The target is a SnoaL-like domain-containing protein from Actinomycetes. Its binding site combines strands, helices and loops, and a 94-residue minibinder is set against it.

Target sequence: MDHLSRLVAVEEVRRVMARYVYNADHHRWDDLAALFTPDAPFTAYAVDGTVQAQMTGRDDIAQQLKSRNDPDSVLVHHLFSSEVDIEPEDSATGVWAMEDVVTRPSASEGEPTGMHGYGHYRVRFARLDGRWAIAELRITRLRLDWTR

Starting binder: MPLTEEERRERRRARRELERDLVEALRLYASGKLDREQLREKFRKLIRGNPTMDWEELEEVFRRALARAGGIDSEEEREKLLKMFKRVFQTNVV

Computed backbone of the complex, before any changes:
């Protein structure tokens, strides 16, 4: 692959993740799930490294993320630095530093009103029919602060 | 993709085990042997032991466990416990 084609592929892959966080912030769970390949695994890990949630495929991803995020929740996701590697056979991998802030207006007294998380998106990509899609997503968490 | 018969059997077993463990935790709470934070911690461990279960499954199992446990008579208290369970499920995963 020449250097220009590689740079274009890196930009396209980064755009997929930009769309991911935009769709998450706007509760567009079906559009977010459509960024994945049909059978992609999505695993979220807790700060202690245990599996917190595991989803497989677009329908499961959309349904679980919808049920985890009440409609009145305010979600803010920011992506920071990333490393992206374009690999043979229409594949890529990448890691993004990320933060997320969640506010829950309907929290009861004594419950947290929100969360502020710090971690990484660890992603495999596949190019299918000329488009890059998420073939696997792992979210690892370094820190999770609760807002009172 | 449809689950195999073995996978369906394993899912049924996991749901029964979760229900049993929730009944025990709820009975301990209703009798005063657990406080609210200890109950929340038990909910967290049980949800994390079943990371593929979605909310529909978890809610169904939880409501059955509430009915079986007894000792939590008010609908308001039962809804507060369900909300606690849901909030534990709703930790950041996006």
């Amino acid at each position: 692959m020449d250097h220009l084609s590689r740079l274009v592929a890196v930009e396209e892959v980064r755009r997929v993740m930009a769309r991911y966080v935009y769709n998450a912030d706007h509760h567009r769970w079906d559009d977010l799930a459509a960024l994945f390949t049909p059978d992609a695994p999505f695993t979220a890990y807790a700060v202690d490294g245990t599996v917190q949630a595991q989803m497989t495929g677009r329908d499961d991803i959309a349904q679980q993320l919808k049920s985890r995020n009440d409609p009145d929740s305010v979600l803010v996701h920011h992506l920071f630095s990333s490393e992206v590697d374009i690999e043979p056979e229409d594949s890529a991998t990448g890691v993004w530093a990320m933060e997320d802030v969640v506010t829950r207006p309907s929290a009861s007294e004594g419950e947290p009103t929100g969360m502020h998380g710090y971690g990484h998106y660890r992603v495999r990509f596949a190019r299918l029919d000329g488009r890059w899609a998420i073939a696997e997503l792992r979210i690892t968490r370094l820190r999770l602060d609760w807002t009172r | 993709m449809p689950l195999t018969e073995e996978e369906r059997r394993e899912r049924r077993r996991a749901r029964r085990e979760l229900e049993r463990d929730l009944v025990e935790a709820l009975r301990l709470y209703a009798s005063g042997k657990l406080d609210r934070e200890q109950l929340r911690e038990k909910f967290r461990k049980l949800i994390r032991g079943n990371p593929t279960m979605d909310w529909e499954e978890l809610e169904e199992v939880f409501r059955r466990a509430l009915a079986r446990a007894g000792g939590i008579d008010s609908e308001e208290e039962r809804e507060k416990l369900l909300k606690m369970f849901k909030r534990v499920f709703q930790t950041n995963v996006v």

All structures and binding effects here are computed, and only experiments could confirm them. Each trial alters the parent sequence, the best design so far. Substituted residues belong to the binder and the partners they touch to the target; substitutions made together share the outcome.

Trial 1 puts aspartate in place of Arg87 and glutamate in place of both Phe89 and Gln90, all in helix 4. Arg87 pairs with target Asp70 and Glu111, Phe89 rests on Ser67 and Arg68, and Gln90 hydrogen-bonds to Asp70. Would you expect a looser hold?

Result: Yes, the predicted hold is far looser, with no reliable placement. So much added negative charge near acidic target residues may be repelled.

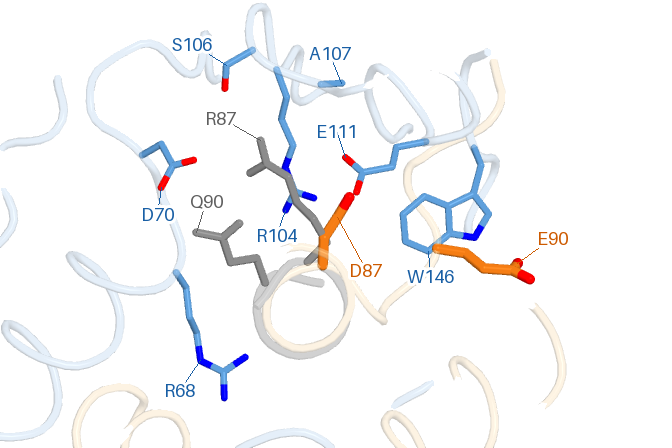
Aspartate 87 and glutamate 90 overlaid on the earlier pose near target Arg68, Asp70 and Glu111, with old side chains gray, new ones orange and target residues blue. Here and below, any dashes link polar atoms that lie close in one sampled model; a bond that most other predictions lack is treated as absent in the text.

Trial 2 puts glutamate in place of Asp54, methionine in place of Lys86 and alanine in place of Val94. Asp54 touches target Gln64, Lys86 pairs with Asp70, and the terminal Val94 nestles against Tyr20, Trp29, Leu65 and His77. Is this favourable or unfavourable?

Result: Strongly unfavourable, by prediction, and the binder's position becomes uncertain. Methionine cannot form a salt bridge, and alanine probably underfills the pocket around the binder's last residue.

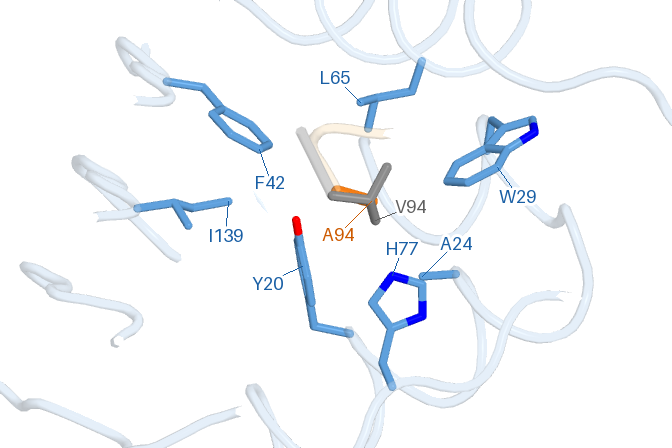
Alanine in place of Val94, among target Tyr20, Trp29, Leu65 and His77.

Trial 3 puts methionine in place of Arg48, alanine in place of Pro51 and tyrosine in place of Arg87. The arginines form salt bridges, Arg48 with target Asp48 and Arg87 with Asp70 and Glu111, while Pro51 lies on Val51 and Ala53. Should you worry about binding?

Result: Yes, binding is predicted to worsen. Ala51 keeps proline's contacts, Met48 touches target Ala46 and Gln52, and Tyr87 lies along Arg104 and Ala107. This packing perhaps fails to repay the lost charge pairs.

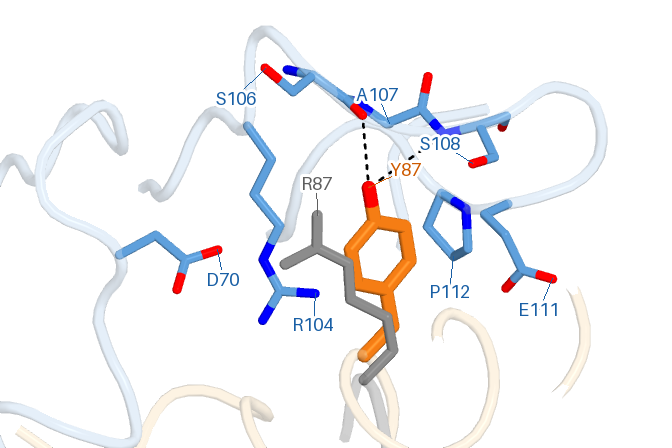
Tyrosine in place of Arg87, near target Arg104, Ala107 and Glu111.

Trial 4 puts asparagine in place of Asp54, phenylalanine in place of Met84, aspartate in place of Arg87 and glutamine in place of Thr91. Asp54 touches target Gln64, Met84 grazes Glu111, and Thr91 meets Gln52. Arg87 has its acidic partners but also sits near Arg104. Would you expect the hold to loosen?

Result: No, it is predicted to tighten, and this becomes the parent sequence. Asp87 pairs with target Arg104 and hydrogen-bonds to Ser108, plausibly turning repulsion into attraction. Phe84 packs against Glu111, Gln91 reaches Trp146, and Asn54 stays on Gln64. Aspartate at 87 alone therefore seems unlikely to explain trial 1.

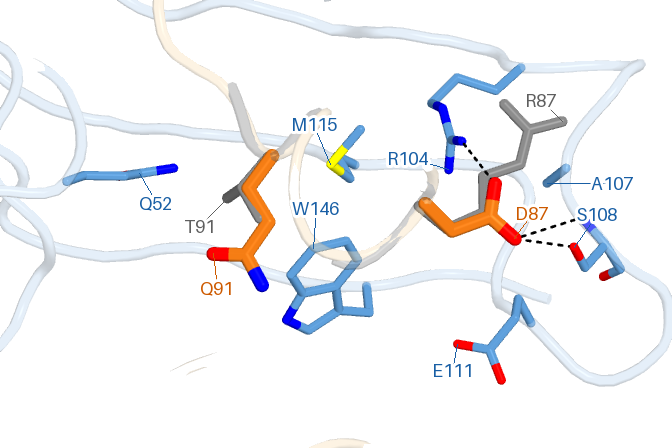
Aspartate 87 and glutamine 91, near target Arg104, Ser108 and Trp146.

Trial 5 puts tyrosine in place of both Phe84 and Val93, and asparagine in place of Gln90. Phe84 touches target Glu111, Gln90 bonds to Asp70 and the Ser67 backbone, and Val93 lies against Ala44, Gln52, Ala53 and Arg68. Is this favourable or unfavourable?

Result: Unfavourable, as modelled. Tyr84 keeps its contact, but the shorter Asn90 misses Ser67, and Tyr93 moves to Val102, Arg104 and Met115. Lost reach or added bulk could be responsible.

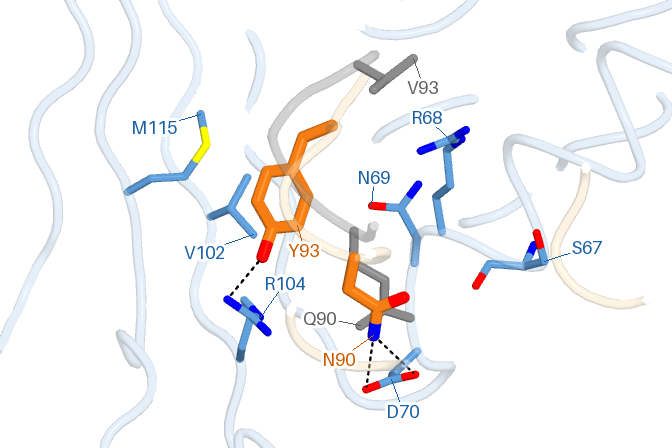
Asparagine 90 and tyrosine 93, near target Ser67, Asp70 and Arg104.

Trial 6 puts serine in place of Arg36, leucine in place of Arg48 and aspartate in place of Pro51. These helix 2 arginines pair with target Glu111 and Asp48 respectively, and Pro51 covers Val51 and Ala53. Is there cause for worry?

Result: Yes, predicted binding is far worse, and no dependable pose emerges. Removing salt bridges while putting charge against a nonpolar patch is a plausible cause.

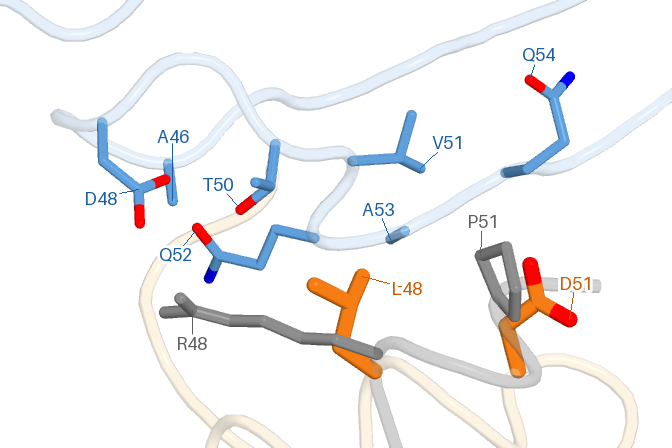
Leucine 48 and aspartate 51, near target Asp48, Val51 and Ala53.

Trial 7 puts serine in place of both Met1 and Thr52, and phenylalanine in place of Val94. Met1 brushes target Asp39, Thr52 touches Gln54, and Val94 sits against Tyr20, Trp29 and His77. Would you expect a looser hold?

Result: No, the computed hold is tighter, giving a new parent sequence. Phe94 retains the backbone hydrogen bonds to target Tyr20 and Tyr121, and its ring settles among Phe42, Ala44, Ala53, Met55, Leu65, Arg68 and Ile139. The serines make little contact, so filling this largely hydrophobic pocket is the likeliest explanation.

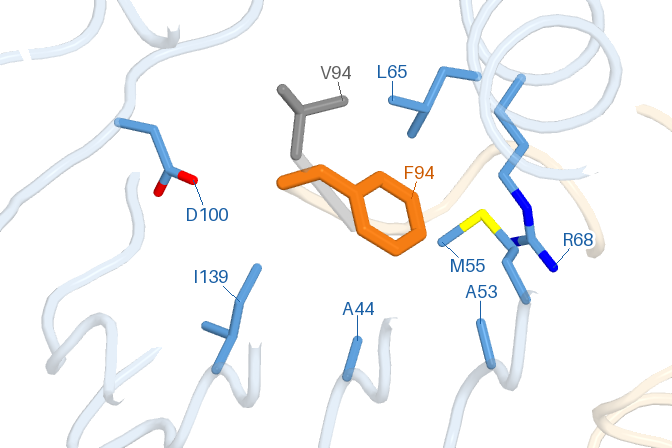
Phenylalanine in place of Val94, among target Ala44, Met55, Leu65 and Ile139.

Trial 8 puts threonine in place of Pro51, leucine in place of Phe84, histidine in place of Gln91 and methionine in place of Phe94. Pro51 covers target Val51, Phe84 and Gln91 both meet Glu111, and Phe94 fills the pocket. Is this favourable or unfavourable?

Result: The prediction is unfavourable. Thr51 and Leu84 preserve their contacts, but His91 loses the hydrogen bond to Glu111. Met94 turns toward Trp29 and His77, leaving much of the ring's space empty, which probably contributes.

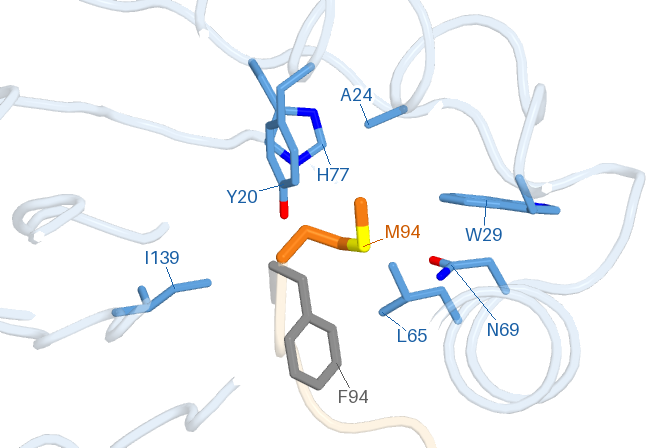
Methionine in place of Phe94, near target Trp29, Leu65 and His77.

Trial 9 puts methionine in place of Arg36, tyrosine in place of Lys86, glutamine in place of Asn92 and glutamate in place of Phe94. Arg36 pairs with target Glu111, Lys86 skims Asp70, Asn92 bonds to Gln52, and Phe94 occupies the pocket. Should you worry?

Result: Yes, binding is expected to be far worse. Tyr86 gains a hydrogen bond to Asp70 and Gln92 one to Asp100, but Met36 loses touch with the target. Glu94 brings a charge against Trp29 and Leu65, probably a costly burial despite its bond to Asn69.

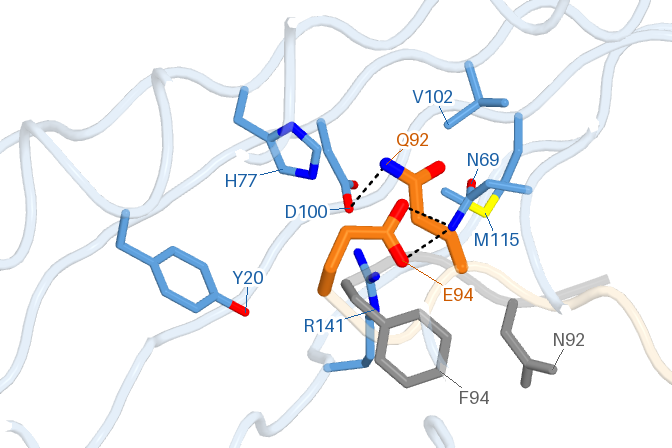
Glutamine 92 and glutamate 94, near target Asn69, His77 and Asp100.

Trial 10 puts valine in place of Pro51, tyrosine in place of Asp87 and arginine in place of Asn92. Pro51 has a backbone bond to target Gln54, Asp87 pairs with Arg104, and Asn92 bonds to Gln52. Would you expect the hold to loosen?

Result: Yes, it loosens greatly in the model. Val51 loses the backbone bond, Tyr87 trades the salt bridge for packing, and Arg92 approaches target Arg141, where like charges presumably repel.

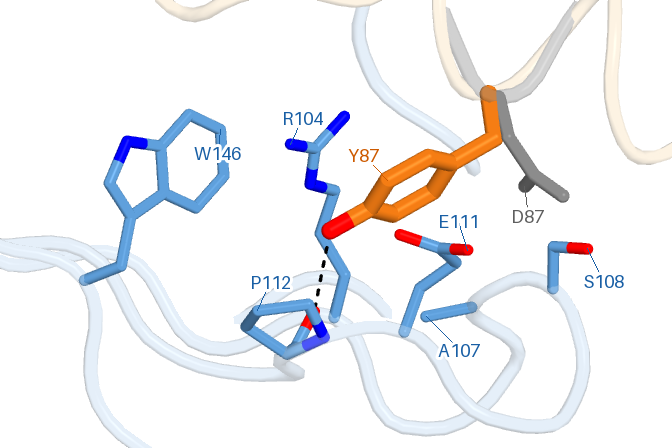
Tyrosine in place of Asp87, near target Arg104, Ser108 and Glu111.

Trial 11 puts glutamine in place of Arg48, arginine in place of Lys83 and alanine in place of Val93. Arg48 pairs with target Asp48, Lys83 bonds to the Ser106 backbone near Arg104, and Val93 now rests on Asp100, Val102 and Met115. Is this favourable or unfavourable?

Result: Neither; the prediction looks neutral, and the parent sequence stays. Gln48 and Ala93 make only glancing contact, and binder Asp87 loses its salt bridge. A new one between Arg83 and target Asp70 may compensate.

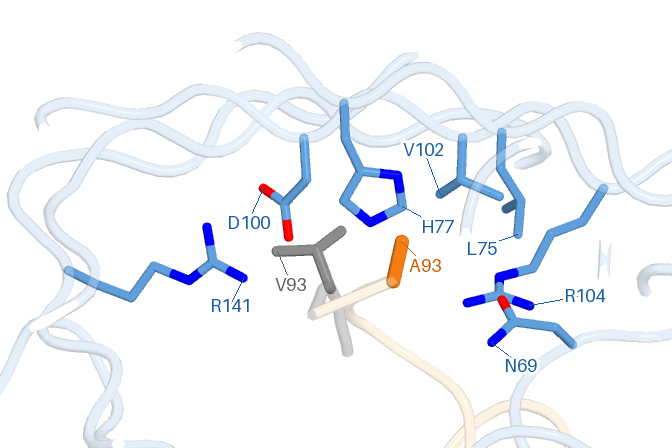
Alanine in place of Val93, near target Asp100, Val102 and Arg104.

Trial 12 puts glutamine in place of Arg48, histidine in place of Glu56, leucine in place of Lys86 and isoleucine in place of Val93. Arg48 pairs with target Asp48, Glu56 bonds to Gln63, Lys86 skims Asp70, and Val93 rests on Val102 and Met115. Is there reason to worry?

Result: Yes, predicted binding falls sharply. Ile93 keeps valine's contacts and adds Leu75, while the other new residues make little or no contact. Binder Phe94 loses its backbone bond to target Tyr121, but the contacts do not fully explain so large a drop.

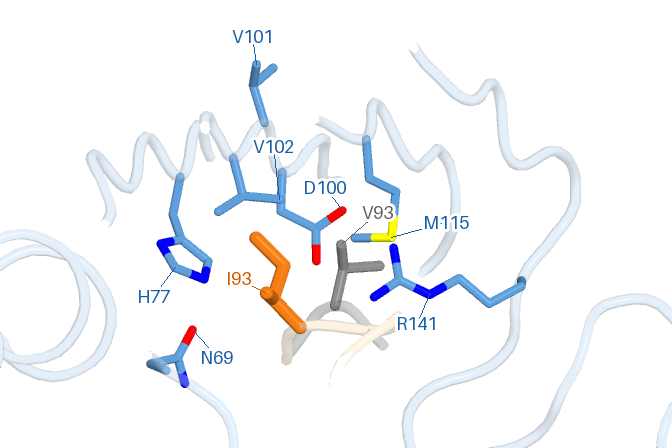
Isoleucine in place of Val93, near target Asp100, Val102 and Met115.

Trial 13 puts tyrosine in place of Phe89, valine in place of Asn92 and proline in place of Val93. Phe89 lies on target Ser67 and Arg68, Asn92 bonds to Gln52, and Val93 has a backbone bond to Arg141. Would you expect a looser hold?

Result: No, a tighter hold is predicted, and this becomes the parent sequence. Tyr89 adds hydrogen bonds to Ser67 and Arg68, and Val92 packs on Gln52. Pro93 keeps the Arg141 bond and reaches Leu144. Its rigid ring may help preorganise the binder's tail.

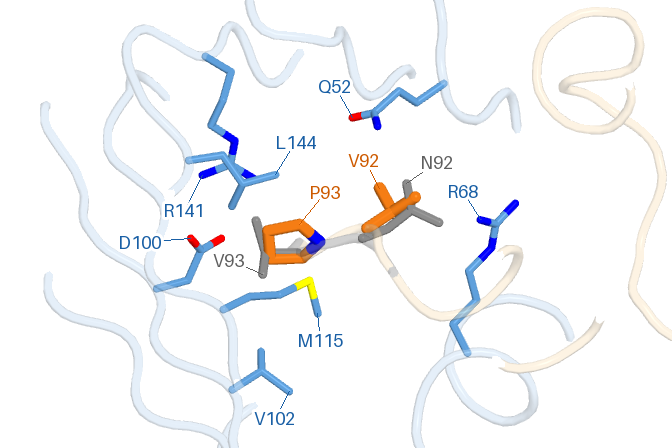
Valine 92 and proline 93, near target Gln52, Arg141 and Leu144.

Trial 14 puts arginine in place of Ser1, asparagine in place of Lys83, methionine in place of Tyr89 and isoleucine in place of Phe94. Ser1 bonds to target Asp39, Lys83 to Ser106, and Tyr89 to Ser67 and Arg68, while Phe94 fills the pocket. Is this favourable or unfavourable?

Result: Very unfavourable, by prediction. The binder shifts: Arg1 meets target Val47 and Leu142, Asn83 and Met89 disengage, and Ile94 makes only a backbone bond to Arg68. Losing both aromatic rings probably unseats it.

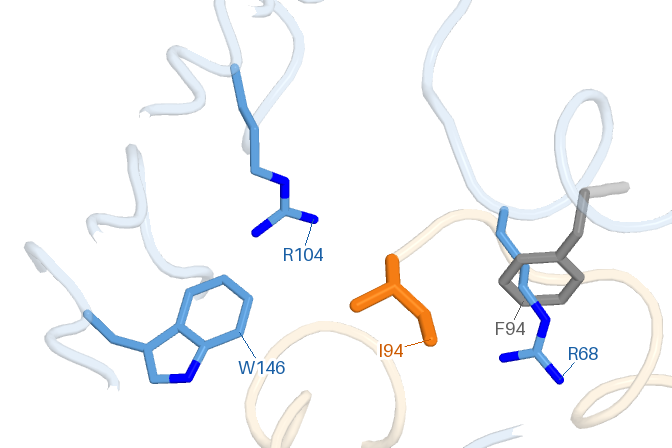
Isoleucine in place of Phe94, with the old binder overlaid on the new pose, near target Arg68, Arg104 and Trp146.

Trial 15 puts asparagine in place of Ser52, leucine in place of Asn54 and tyrosine in place of Val92. Ser52 grazes target Gln54, Asn54 touches Gln64, and Val92 rests on Gln52. Should you worry?

Result: No, predicted binding is about the same, and the parent sequence is kept. Asn52 packs on Gln54, Leu54 moves to Gln63, and Tyr92 bonds to Arg141 and the Tyr45 backbone. Why these added contacts bring no clear gain is not evident.

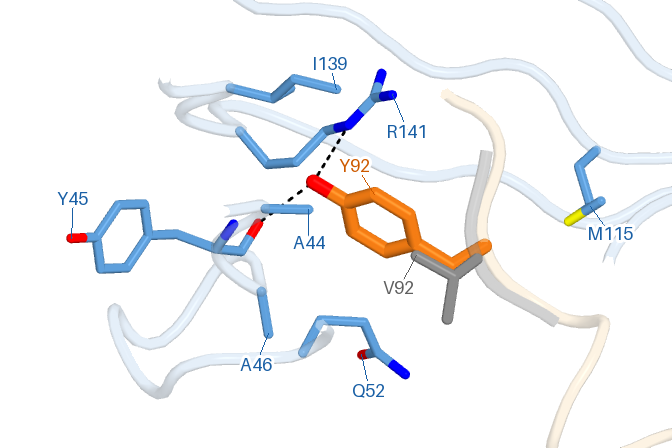
Tyrosine in place of Val92, near target Tyr45, Gln52 and Arg141.

Trial 16 puts glutamate in place of Arg48 and valine in place of both Pro93 and Phe94. Arg48 now touches target Gln52, Pro93 lies on Met115 and Leu144, and Phe94 fills the pocket. Would you expect the hold to loosen?

Result: Yes, it is predicted to loosen. Glu48 bonds to Gln52, but the tail rearranges, with Val93 moving to Ala44 and Ala53 and Val94 to Met115. The vacated pocket and lost bonds to Tyr20 and Tyr121 are the probable cost.

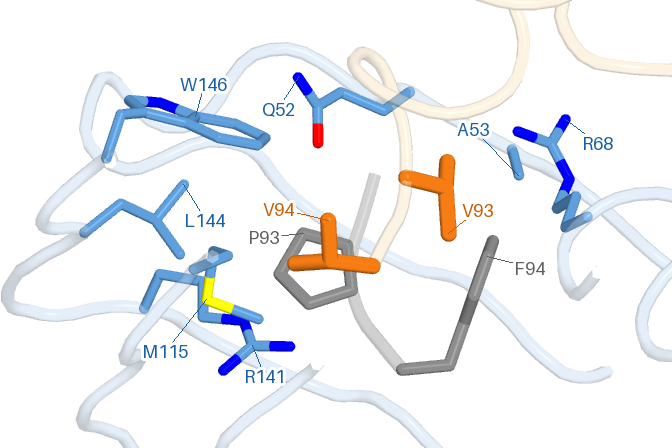
Valines 93 and 94, with the old binder overlaid on the new pose, near target Ala53, Met115 and Arg141.

The best design comes from trial 13 and also carries the substitutions of trials 4 and 7. It is predicted to bind far better than the starting binder, with a confidently modelled interface.

Final binder: SPLTEEERRERRRARRELERDLVEALRLYASGKLDREQLREKFRKLIRGNPSMNWEELEEVFRRALARAGGIDSEEEREKLLKFFKDVYQQVPF

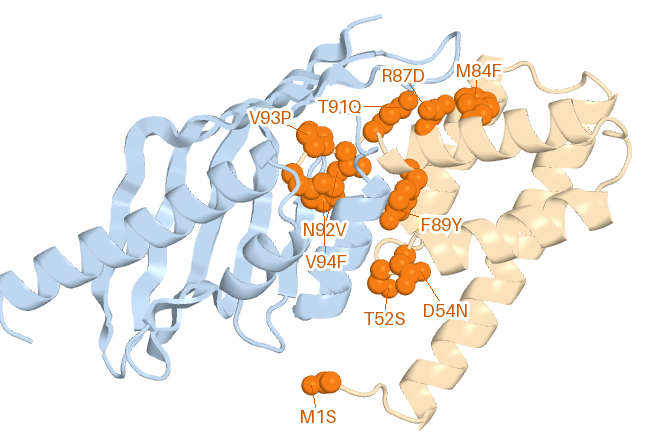
The final complex, with the target pale blue, the binder pale orange and side chains that differ from the start as orange spheres.

For this target, the predictions favour a binder that ends in phenylalanine at 94, its ring filling the hydrophobic pocket and its backbone bonding to target Tyr20 and Tyr121. Leading into it, they favour proline at 93, an uncharged residue at 92, glutamines at 90 and 91 for hydrogen bonding, and tyrosine at 89 against target Ser67 and Arg68. Binder Asp87 suits target Arg104, binder Arg36 and Phe84 engage target Glu111, and binder Pro51 covers target Val51 and Ala53. Binder positions 48, 52 and 54 appear more tolerant.

The predictions disfavour designs with a nonaromatic or charged replacement for Phe94, arginine at 92, or a cluster of acids across 87, 89 and 90. Because every substitution comes with others, each of these preferences remains an inference.